# Tuning a nanobody against an Actinomyces DUF6782 protein

The target is a DUF6782 domain-containing protein from Actinomyces, or possibly one domain of it: MIDPVDRRESALLAVAHSYGVTVHRADLLPGERGRFEASQSRILISRGLTVGQEVATLAHEVVHARRGDDGHQEAAVERFVDEEAARLIITAAAYRDAEQVEGPDLWGIARHLDVTPGLVLAWQRAARRLPAILAS

The starting binder is a 118-residue nanobody: QVQLVEYGGGSVQAGGYLRLSCVASGSIFTGARMGWYRQAPGKERELVASISYLGRTKYADSVKGRFTISRDNAKNTVYLQMNSLKPEDTAVYYCAARRVYNLDKLYWGQGTQVTVSS

Co-folded model of the target and the binder:
Amino acid sequence: MIDPVDRRESALLAVAHSYGVTVHRADLLPGERGRFEASQSRILISRGLTVGQEVATLAHEVVHARRGDDGHQEAAVERFVDEEAARLIITAAAYRDAEQVEGPDLWGIARHLDVTPGLVLAWQRAARRLPAILAS
Amino acid sequence: QVQLVEYGGGSVQAGGYLRLSCVASGSIFTGARMGWYRQAPGKERELVASISYLGRTKYADSVKGRFTISRDNAKNTVYLQMNSLKPEDTAVYYCAARRVYNLDKLYWGQGTQVTVSS
């Protein structure tokens, strides 16, 4: 009965709001999916995104908001932000279930989890850094 | 406790239009998927259209292309623009809010009658 997309959206919105950050739909620059504007305490999400792109983008901007990032960030910071965004919305159990069904097919896993391939890669990088999640 | 209030119902001729609105309390509206349901006499209540907080829409097949749901988050208001109305659209229309994060709960308005004459 609960739409999984709505559940993830609501959770991310709640996190943003806990930082005093509002979330809005906006027309952004070509190719720009989202932006955190620290001076105005707001997240902007582009129109026309797929469900998976929207979830990944919102998670990414929520992490910027948590960190208090202002303006452009270096690639290493952006990579870290992606890894943290992946941890916000992909659980180890969900990833394992997706991989069992889809095999090592990156696009299949992303489709199964309803996220982007980039976010799946970020999750995989984070999991290699923290293998204890899988060692129970 | 009146938490959702519908406006805009009434009687129109077939081919006509109506615009429904629903004002919700901010504590229910924020983050919620808002929707319109309808119930004709002798039938089960059915989803007509819904819209997520960030604007993702869903429509019943019977209304696609004729009805448009929208929301104004600053006013805690959701709208249903109903064009090209048909007698089979006659029903009580209910505003609904689905809050998911803390507790999956569905809130209903009192309903507004829409009657389409042939």
């Amino acid at each position: 009965m609960i739409d999984p997309v709505d559940r993830r959206e609501s959770a991310l919105l709640a996190v943003a709001h806990s930082y005093g950050v509002t979330v809005h739909r906006a027309d952004l620059l070509p190719g720009e999916r989202g932006r955190f504007e620290a001076s105005q305490s707001r997240i902007l999400i582009s129109r026309g995104l797929t469900v998976g792109q929207e979830v990944a983008t919102l998670a990414h901007e929520v992490v910027h908001a948590r960190r208090g990032d202002d303006g452009h960030q270096e690639a290493a910071v952006e990579r870290f932000v992606d890894e943290e965004a992946a941890r916000l919305i992909i659980t180890a159990a969900a990833y394992r279930d997706a991989e069992q069904v889809e095999g090592p097919d990156l696009w299949g896993i992303a489709r199964h989890l309803d996220v982007t391939p980039g976010l799946v890669l970020a999750w995989q990088r984070a999991a290699r850094r923290l293998p204890a999640i899988l060692a129970s | 406790q009146v938490q959702l209030v519908e406006y805009g119902g009434g009687s129109v001729q077939a081919g006509g239009y109506l615009r429904l609105s629903c004002v919700a309390s901010g504590s229910i509206f924020t983050g919620a998927r808002m929707g319109w349901y309808r119930q004709a006499p002798g039938k089960e209540r059915e989803l007509v259209a819904s819209i997520s907080y960030l604007g993702r829409t869903k429509y019943a097949d019977s209304v696609k292309g004729r009805f448009t749901i929208s929301r104004d988050n600053a006013k805690n208001t959701v709208y249903l623009q109903m064009n090209s109305l048909k007698p089979e659209d006659t029903a009580v229309y209910y505003c609904a809010a689905r809050r998911v994060y803390n507790l999956d709960k569905l809130y209903w308005g009192q309903g507004t009658q829409v009657t389409v004459s042939s």

The site centres on the target's N-terminal helix, which offers polar Asp6, Arg7, Glu9 and Ser10, followed by a more hydrophobic stretch at Leu13, Ala14 and His17. Around it lie Ile2 and Asp3, a strand bearing Val23 and Arg25, and the segment from Leu49 to Leu58.

All structures and binding effects here are computed, and none of these nanobodies has been made or assayed. Numbering runs sequentially along each chain, with no antibody scheme. Each mutant is compared with its parent, the best design so far. The first parent has no reliable pose on the target.

## 1. Leu54Tyr

With Leu54Tyr in CDR2, predicted affinity is lower, so leucine stays. Neither version docks convincingly, which leaves no contacts to explain the cost of the aromatic ring.

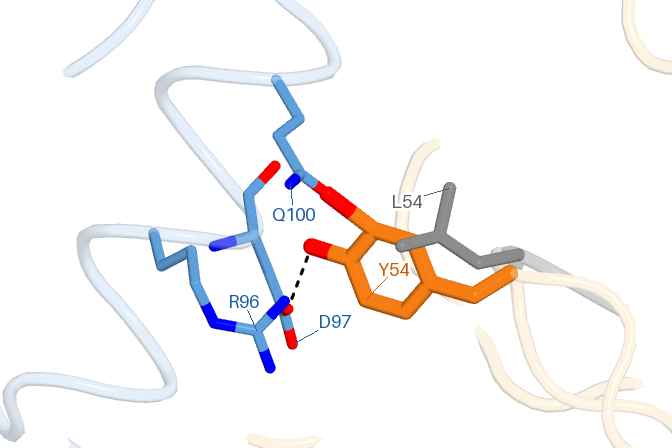
Leu54Tyr with the parent laid onto the mutant's pose, showing the old side chain in gray, the new in orange, and target Arg96, Asp97 and Gln100 in blue. Dashes in these pictures mark polar contacts in a single prediction; the text follows the consensus of the predictions, so the two can differ.

## 2. Asp104Gly

Asp104Gly in CDR3 leaves predicted affinity essentially unchanged and is not kept. It removes a charge and frees the backbone, but the binding mode remains uncertain.

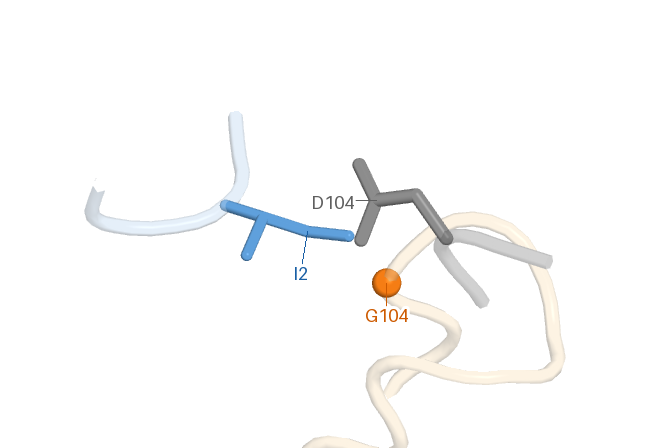
Asp104Gly, shown with target Ile2.

## 3. Gly31Leu

Gly31Leu in CDR1 is predicted to stabilize the complex greatly, and this mutant becomes the parent. The nanobody now takes a defined pose, with Leu31 against target Leu13 and His17. A hydrophobic side chain where there was none plausibly gives the loop a foothold on the helix.

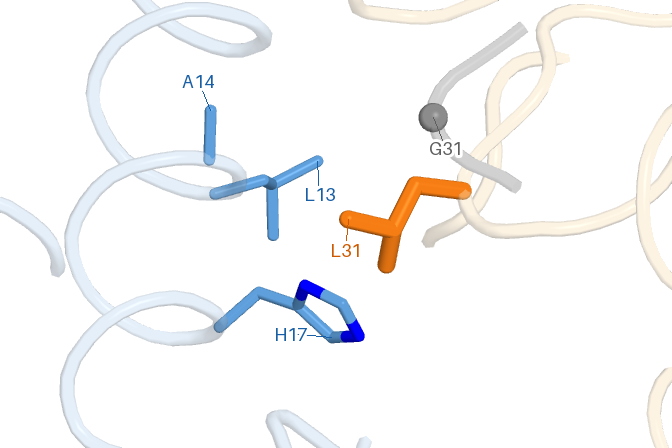
Gly31Leu, with target Leu13, Ala14 and His17.

## 4. Arg98Lys

The CDR3 mutant Arg98Lys underperforms badly in silico and is dropped. Arg98 rests against target Ile2, whereas with lysine the pose becomes unreliable. Since the charge is conserved, arginine's reach or flat guanidinium group probably matters.

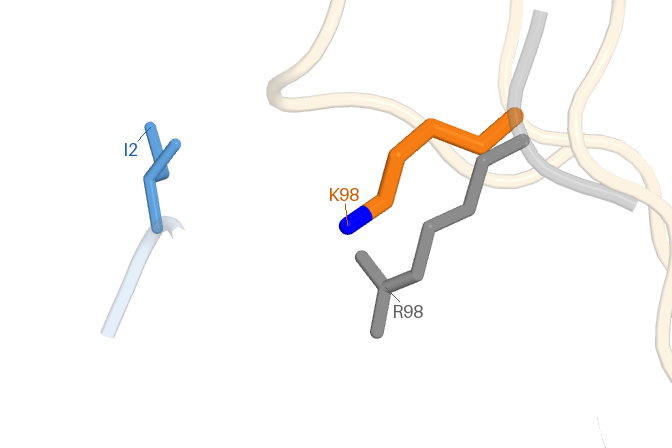
Arg98Lys, with target Ile2.

## 5. Leu54Met

Predicted affinity is far lower for Leu54Met in CDR2, and the parent stands. Leu54 contacts target Val23 and His24 while its backbone hydrogen-bonds to Arg25; methionine leaves no dependable pose. The compact, branched leucine may seat this loop against the strand better than a flexible chain can.

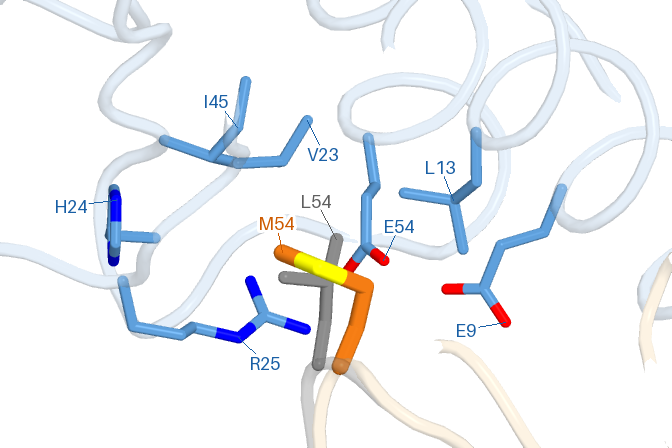
Leu54Met, with target residues including Glu9, Leu13, Val23, His24 and Arg25.

## 6. Val100Asn + Leu103Gln

Together, Val100Asn + Leu103Gln in CDR3 are predicted to destabilize the complex, so neither is kept. In the parent, Val100 covers target Ser10 and Ala14, and Leu103 lies against target Ile2, Arg7 and Ser10. Neither amide holds a steady contact, and binder Asp104 loses its salt bridge to target Arg7, although CDR2 picks up contacts with target Val5 and Glu9. Lost hydrophobic packing is the likely cause, but the mutations cannot be judged separately.

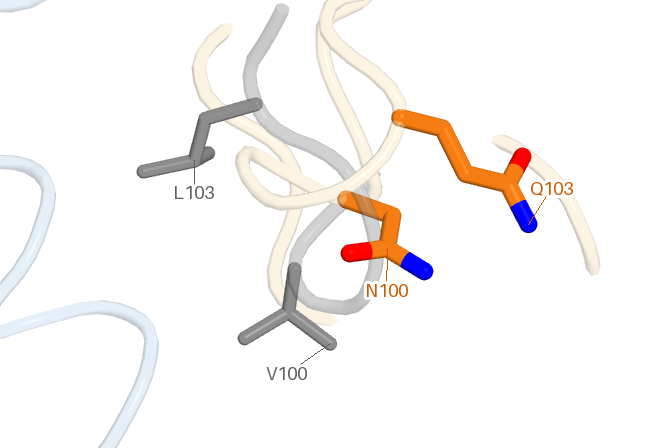
Val100Asn + Leu103Gln, with the parent laid onto the mutant's pose and no target residue near enough to draw.

## 7. Lys58Asn + Arg98Trp

Lys58Asn + Arg98Trp, in CDR2 and CDR3 respectively, underperforms the parent in silico and is set aside. Asn58 gives up lysine's salt bridges to target Asp3 and Asp6. Trp98 retains the contact with target Ile2 and adds Met1, while in CDR1 Leu31 leaves the helix and Phe29 meets target His17. The lost charge pairing may outweigh the new packing, though either mutation could be responsible.

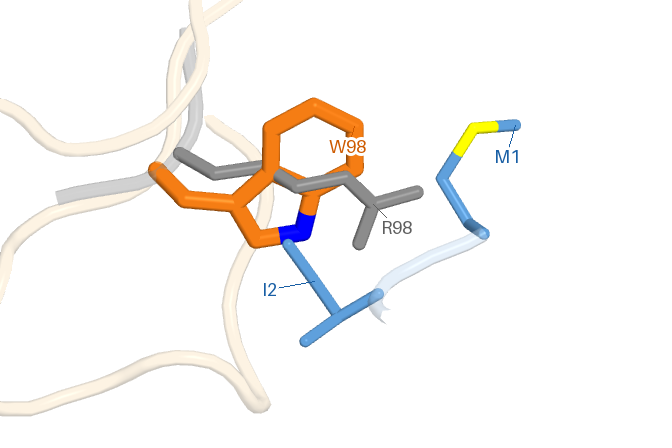
The Arg98Trp mutation, with target Met1 and Ile2.

## 8. Tyr101Leu

Tyr101Leu in CDR3 lowers predicted affinity and is not retained. The tyrosine only grazes target His17, and leucine settles against Ser10 instead. Meanwhile binder Lys58 loses its salt bridge to target Asp6, and binder Leu103 leaves target Ile2, suggesting that the new contact disturbs the fit elsewhere.

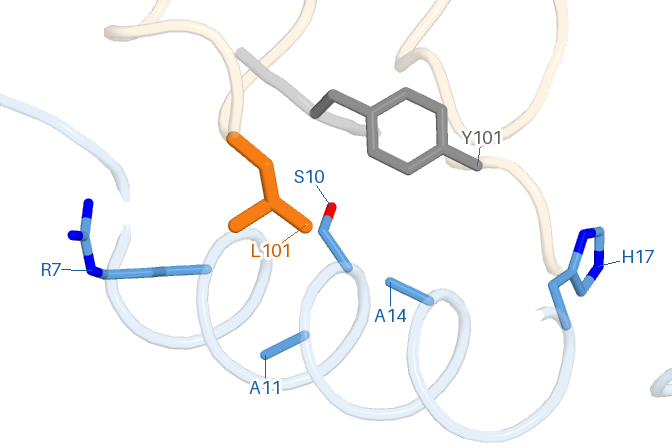
Tyr101Leu, with target Arg7, Ser10, Ala11, Ala14 and His17.

## 9. Leu31Asp

Leu31Asp in CDR1 is predicted to destabilize the complex severely, so leucine remains. Packing against target Leu13 and His17 gives way to a glancing contact with Ser10, and the bridge from binder Lys58 to target Asp6 disappears. A carboxylate is costly to desolvate and probably suits this hydrophobic stretch poorly.

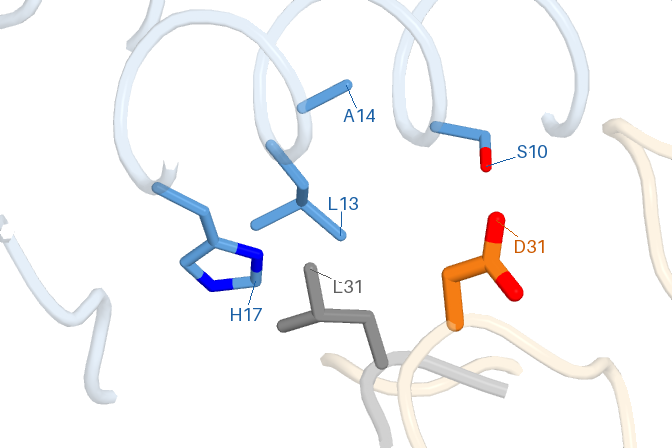
Leu31Asp, with target Ser10, Leu13, Ala14 and His17.

## 10. Ala32Gly

Predicted affinity is far higher with Ala32Gly in CDR1, which is carried forward. Neither residue makes a steady contact, but the interface rearranges. Binder Tyr53 gains a backbone hydrogen bond to target Glu9, and both packs against target Val23 and hydrogen-bonds to its backbone. Binder Leu54 relinquishes Val23, and Leu31 loses its contacts with target Leu13 and His17. Glycine's small size or backbone freedom may let CDR2 seat more favorably.

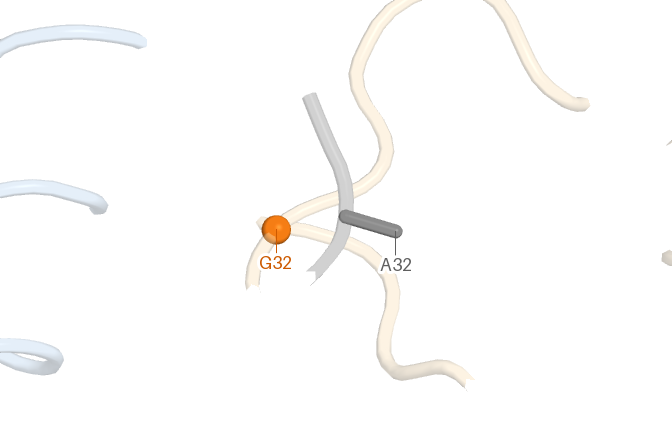
Ala32Gly, with no target residue within drawing distance.

## 11. Ser52Asn

Ser52Asn in CDR2 outperforms the parent in silico and replaces it. Serine scarcely reaches target Asp6 and Glu9, whereas asparagine hydrogen-bonds to both and lies against Glu9, so its extra reach seems useful. Nearby, the backbone of binder Leu54 now bonds to Glu9 too. Binder Arg56 trades its salt bridges with those two acids for a hydrogen bond to the backbone of target Leu49, despite approaching the like charge of target Arg25.

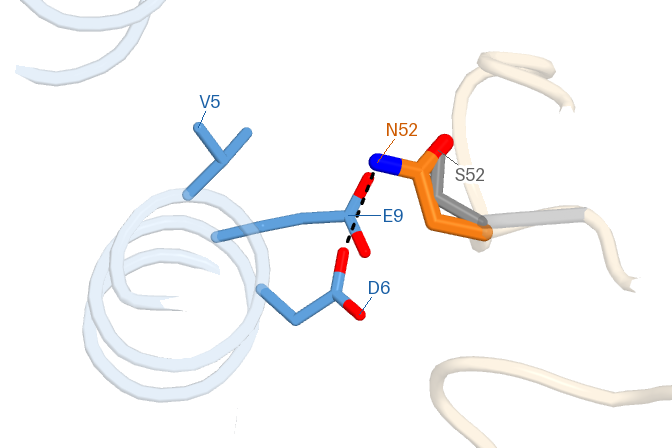
Ser52Asn, with target Val5, Asp6 and Glu9.

## 12. Tyr53Leu

Tyr53Leu in CDR2 sends predicted affinity sharply lower and is rejected. Tyr53 spans the target's helix and strand, touching Leu13 and Val23 and hydrogen-bonding to Glu9 and the Val23 backbone. With leucine, no trustworthy pose emerges, presumably because it offers neither the ring's reach nor the hydroxyl.

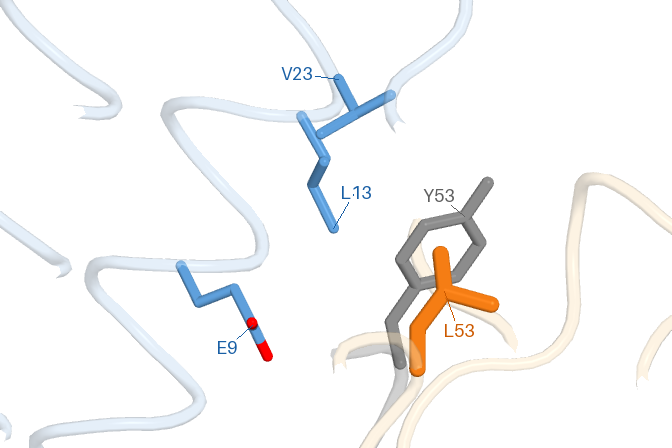
Tyr53Leu, with target Glu9, Leu13 and Val23.

## 13. Tyr101Asp + Leu106Glu

The CDR3 pair Tyr101Asp + Leu106Glu is predicted to stabilize the complex, and both mutations join the parent. Tyr101 by now contacts target Ala14 and hydrogen-bonds to His17; Asp101 has no lasting contact, nor does position 106 before or after. The gains lie elsewhere: binder Phe29 meets target Ala14, Thr30 hydrogen-bonds to target His17, and Leu54 leans on target Arg25. Removing the ring may make room for CDR1, but neither mutation can be credited alone.

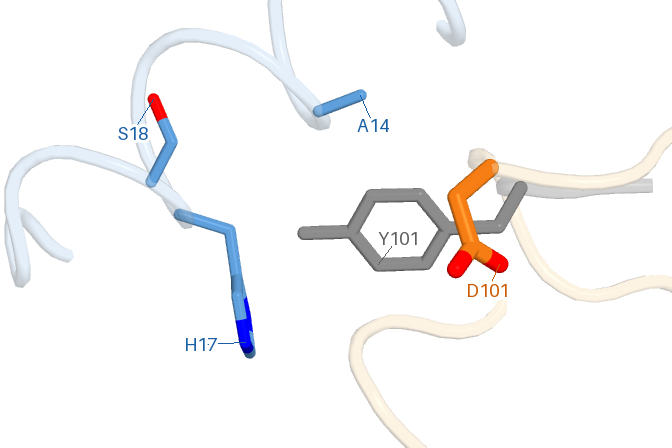
The Tyr101Asp mutation, with target Ala14, His17 and Ser18.

## 14. Val100Leu

Val100Leu in CDR3 underperforms in silico, so valine stays. Leucine keeps the contacts with target Ser10 and Leu13 and adds a backbone hydrogen bond to Ser10, but loses Ala14. Binder Phe29 and Thr30 also lose their hold on the helix, as though the larger side chain crowds CDR1 away.

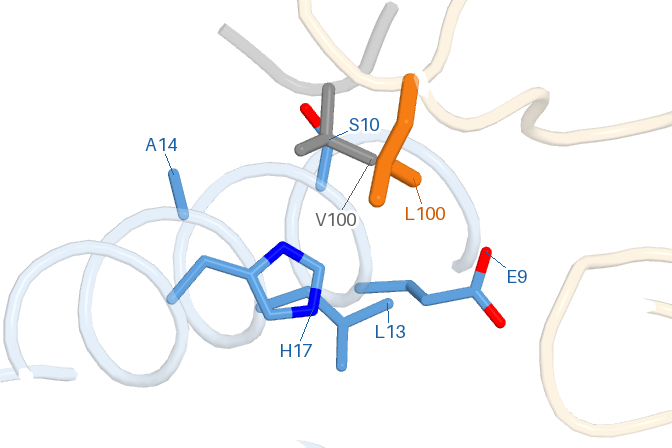
Val100Leu, with target Glu9, Ser10, Leu13, Ala14 and His17.

## 15. Gly32Asn

For Gly32Asn in CDR1, predicted affinity is lower, and glycine is retained. Where glycine just brushes target Ser10, asparagine hydrogen-bonds to it and to the Asp6 backbone. However, binder Asn52 loses its packing against target Glu9, Tyr53 its backbone bond to that residue, and Phe29 its contact with target Ala14. As with alanine, a side chain here appears to hinder the seating of CDR2.

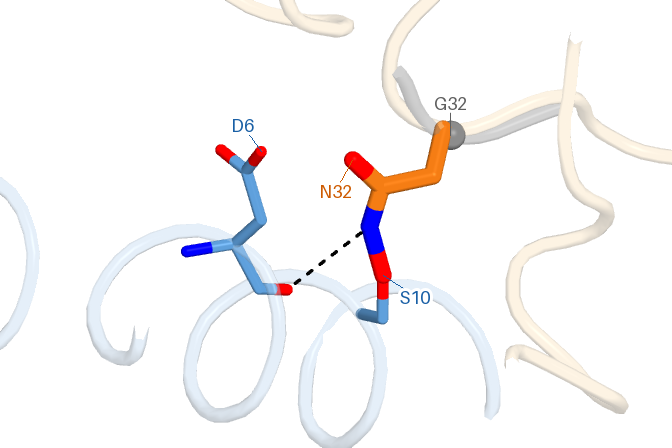
Gly32Asn, with target Asp6 and Ser10.

## 16. Ile28Thr

Ile28Thr in CDR1 roughly matches the parent in silico and is not adopted. Isoleucine has no persistent contact, while the Thr28 backbone hydrogen-bonds to target His17. Binder Thr30 loses its own bond to that histidine, so the exchange probably cancels out.

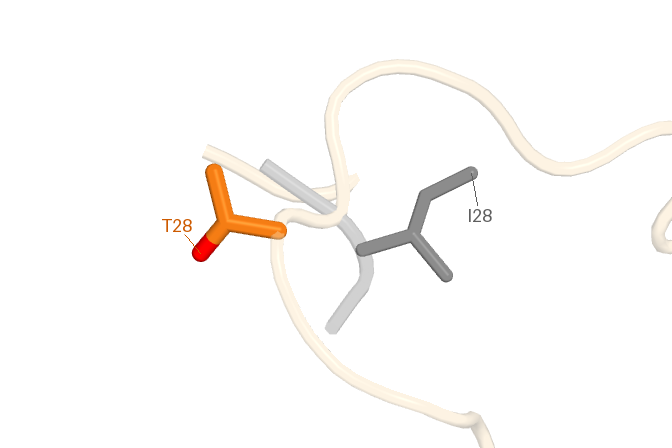
Ile28Thr, with no target residue close enough to show.

## The resulting design

The best design carries Gly31Leu + Ala32Gly + Ser52Asn + Tyr101Asp + Leu106Glu: QVQLVEYGGGSVQAGGYLRLSCVASGSIFTLGRMGWYRQAPGKERELVASINYLGRTKYADSVKGRFTISRDNAKNTVYLQMNSLKPEDTAVYYCAARRVDNLDKEYWGQGTQVTVSS

Its predicted affinity is far higher than the starting nanobody's, and its interface is modelled with confidence.

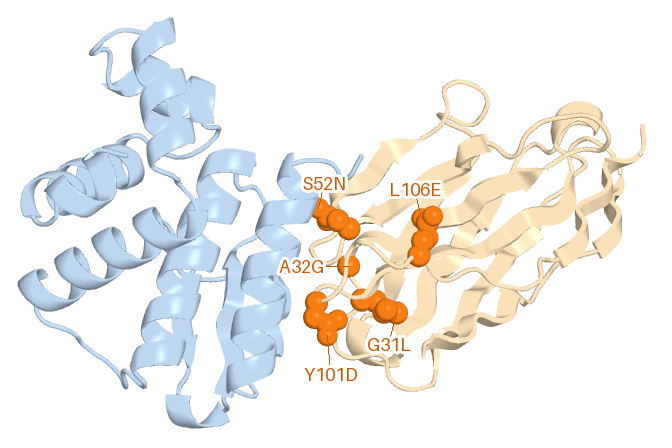
The final complex, with the target pale blue, the binder pale orange and side chains that differ from the start as orange spheres.

## What this target wants

The predictions favor closely fitted hydrophobic side chains along the target's first helix: binder Phe29 against Ala14 and His17, Val100 over Ser10, Leu13 and Ala14, and Leu103 against Ile2, Arg7 and Ser10. Binder Thr30 adds a hydrogen bond to target His17, and Arg98 is preferred to lysine beside target Ile2. Binder Leu31 helps establish the early pose, though it is not among the final contacts.

In CDR2, they favor tyrosine at 53 to span helix and strand, with leucine at 54 beside it. The target's acids call for donors and positive charges: binder Asn52 at Asp6 and Glu9, with Arg33, Lys58 and Arg56 pairing with target Asp6, Asp3 and Glu54 respectively. The roles of Arg33 and Arg56 rest on modelled contacts alone.

Glycine is favored at binder position 32, and the acidic pair at 101 and 106 is favored despite making no steady contact. The predictions argue against aspartate at 31, amides at 100 and 103 together, and leucine at 53. Even conservative swaps at 54, 98 and 100 are costly, and a new contact should always be weighed against those it displaces.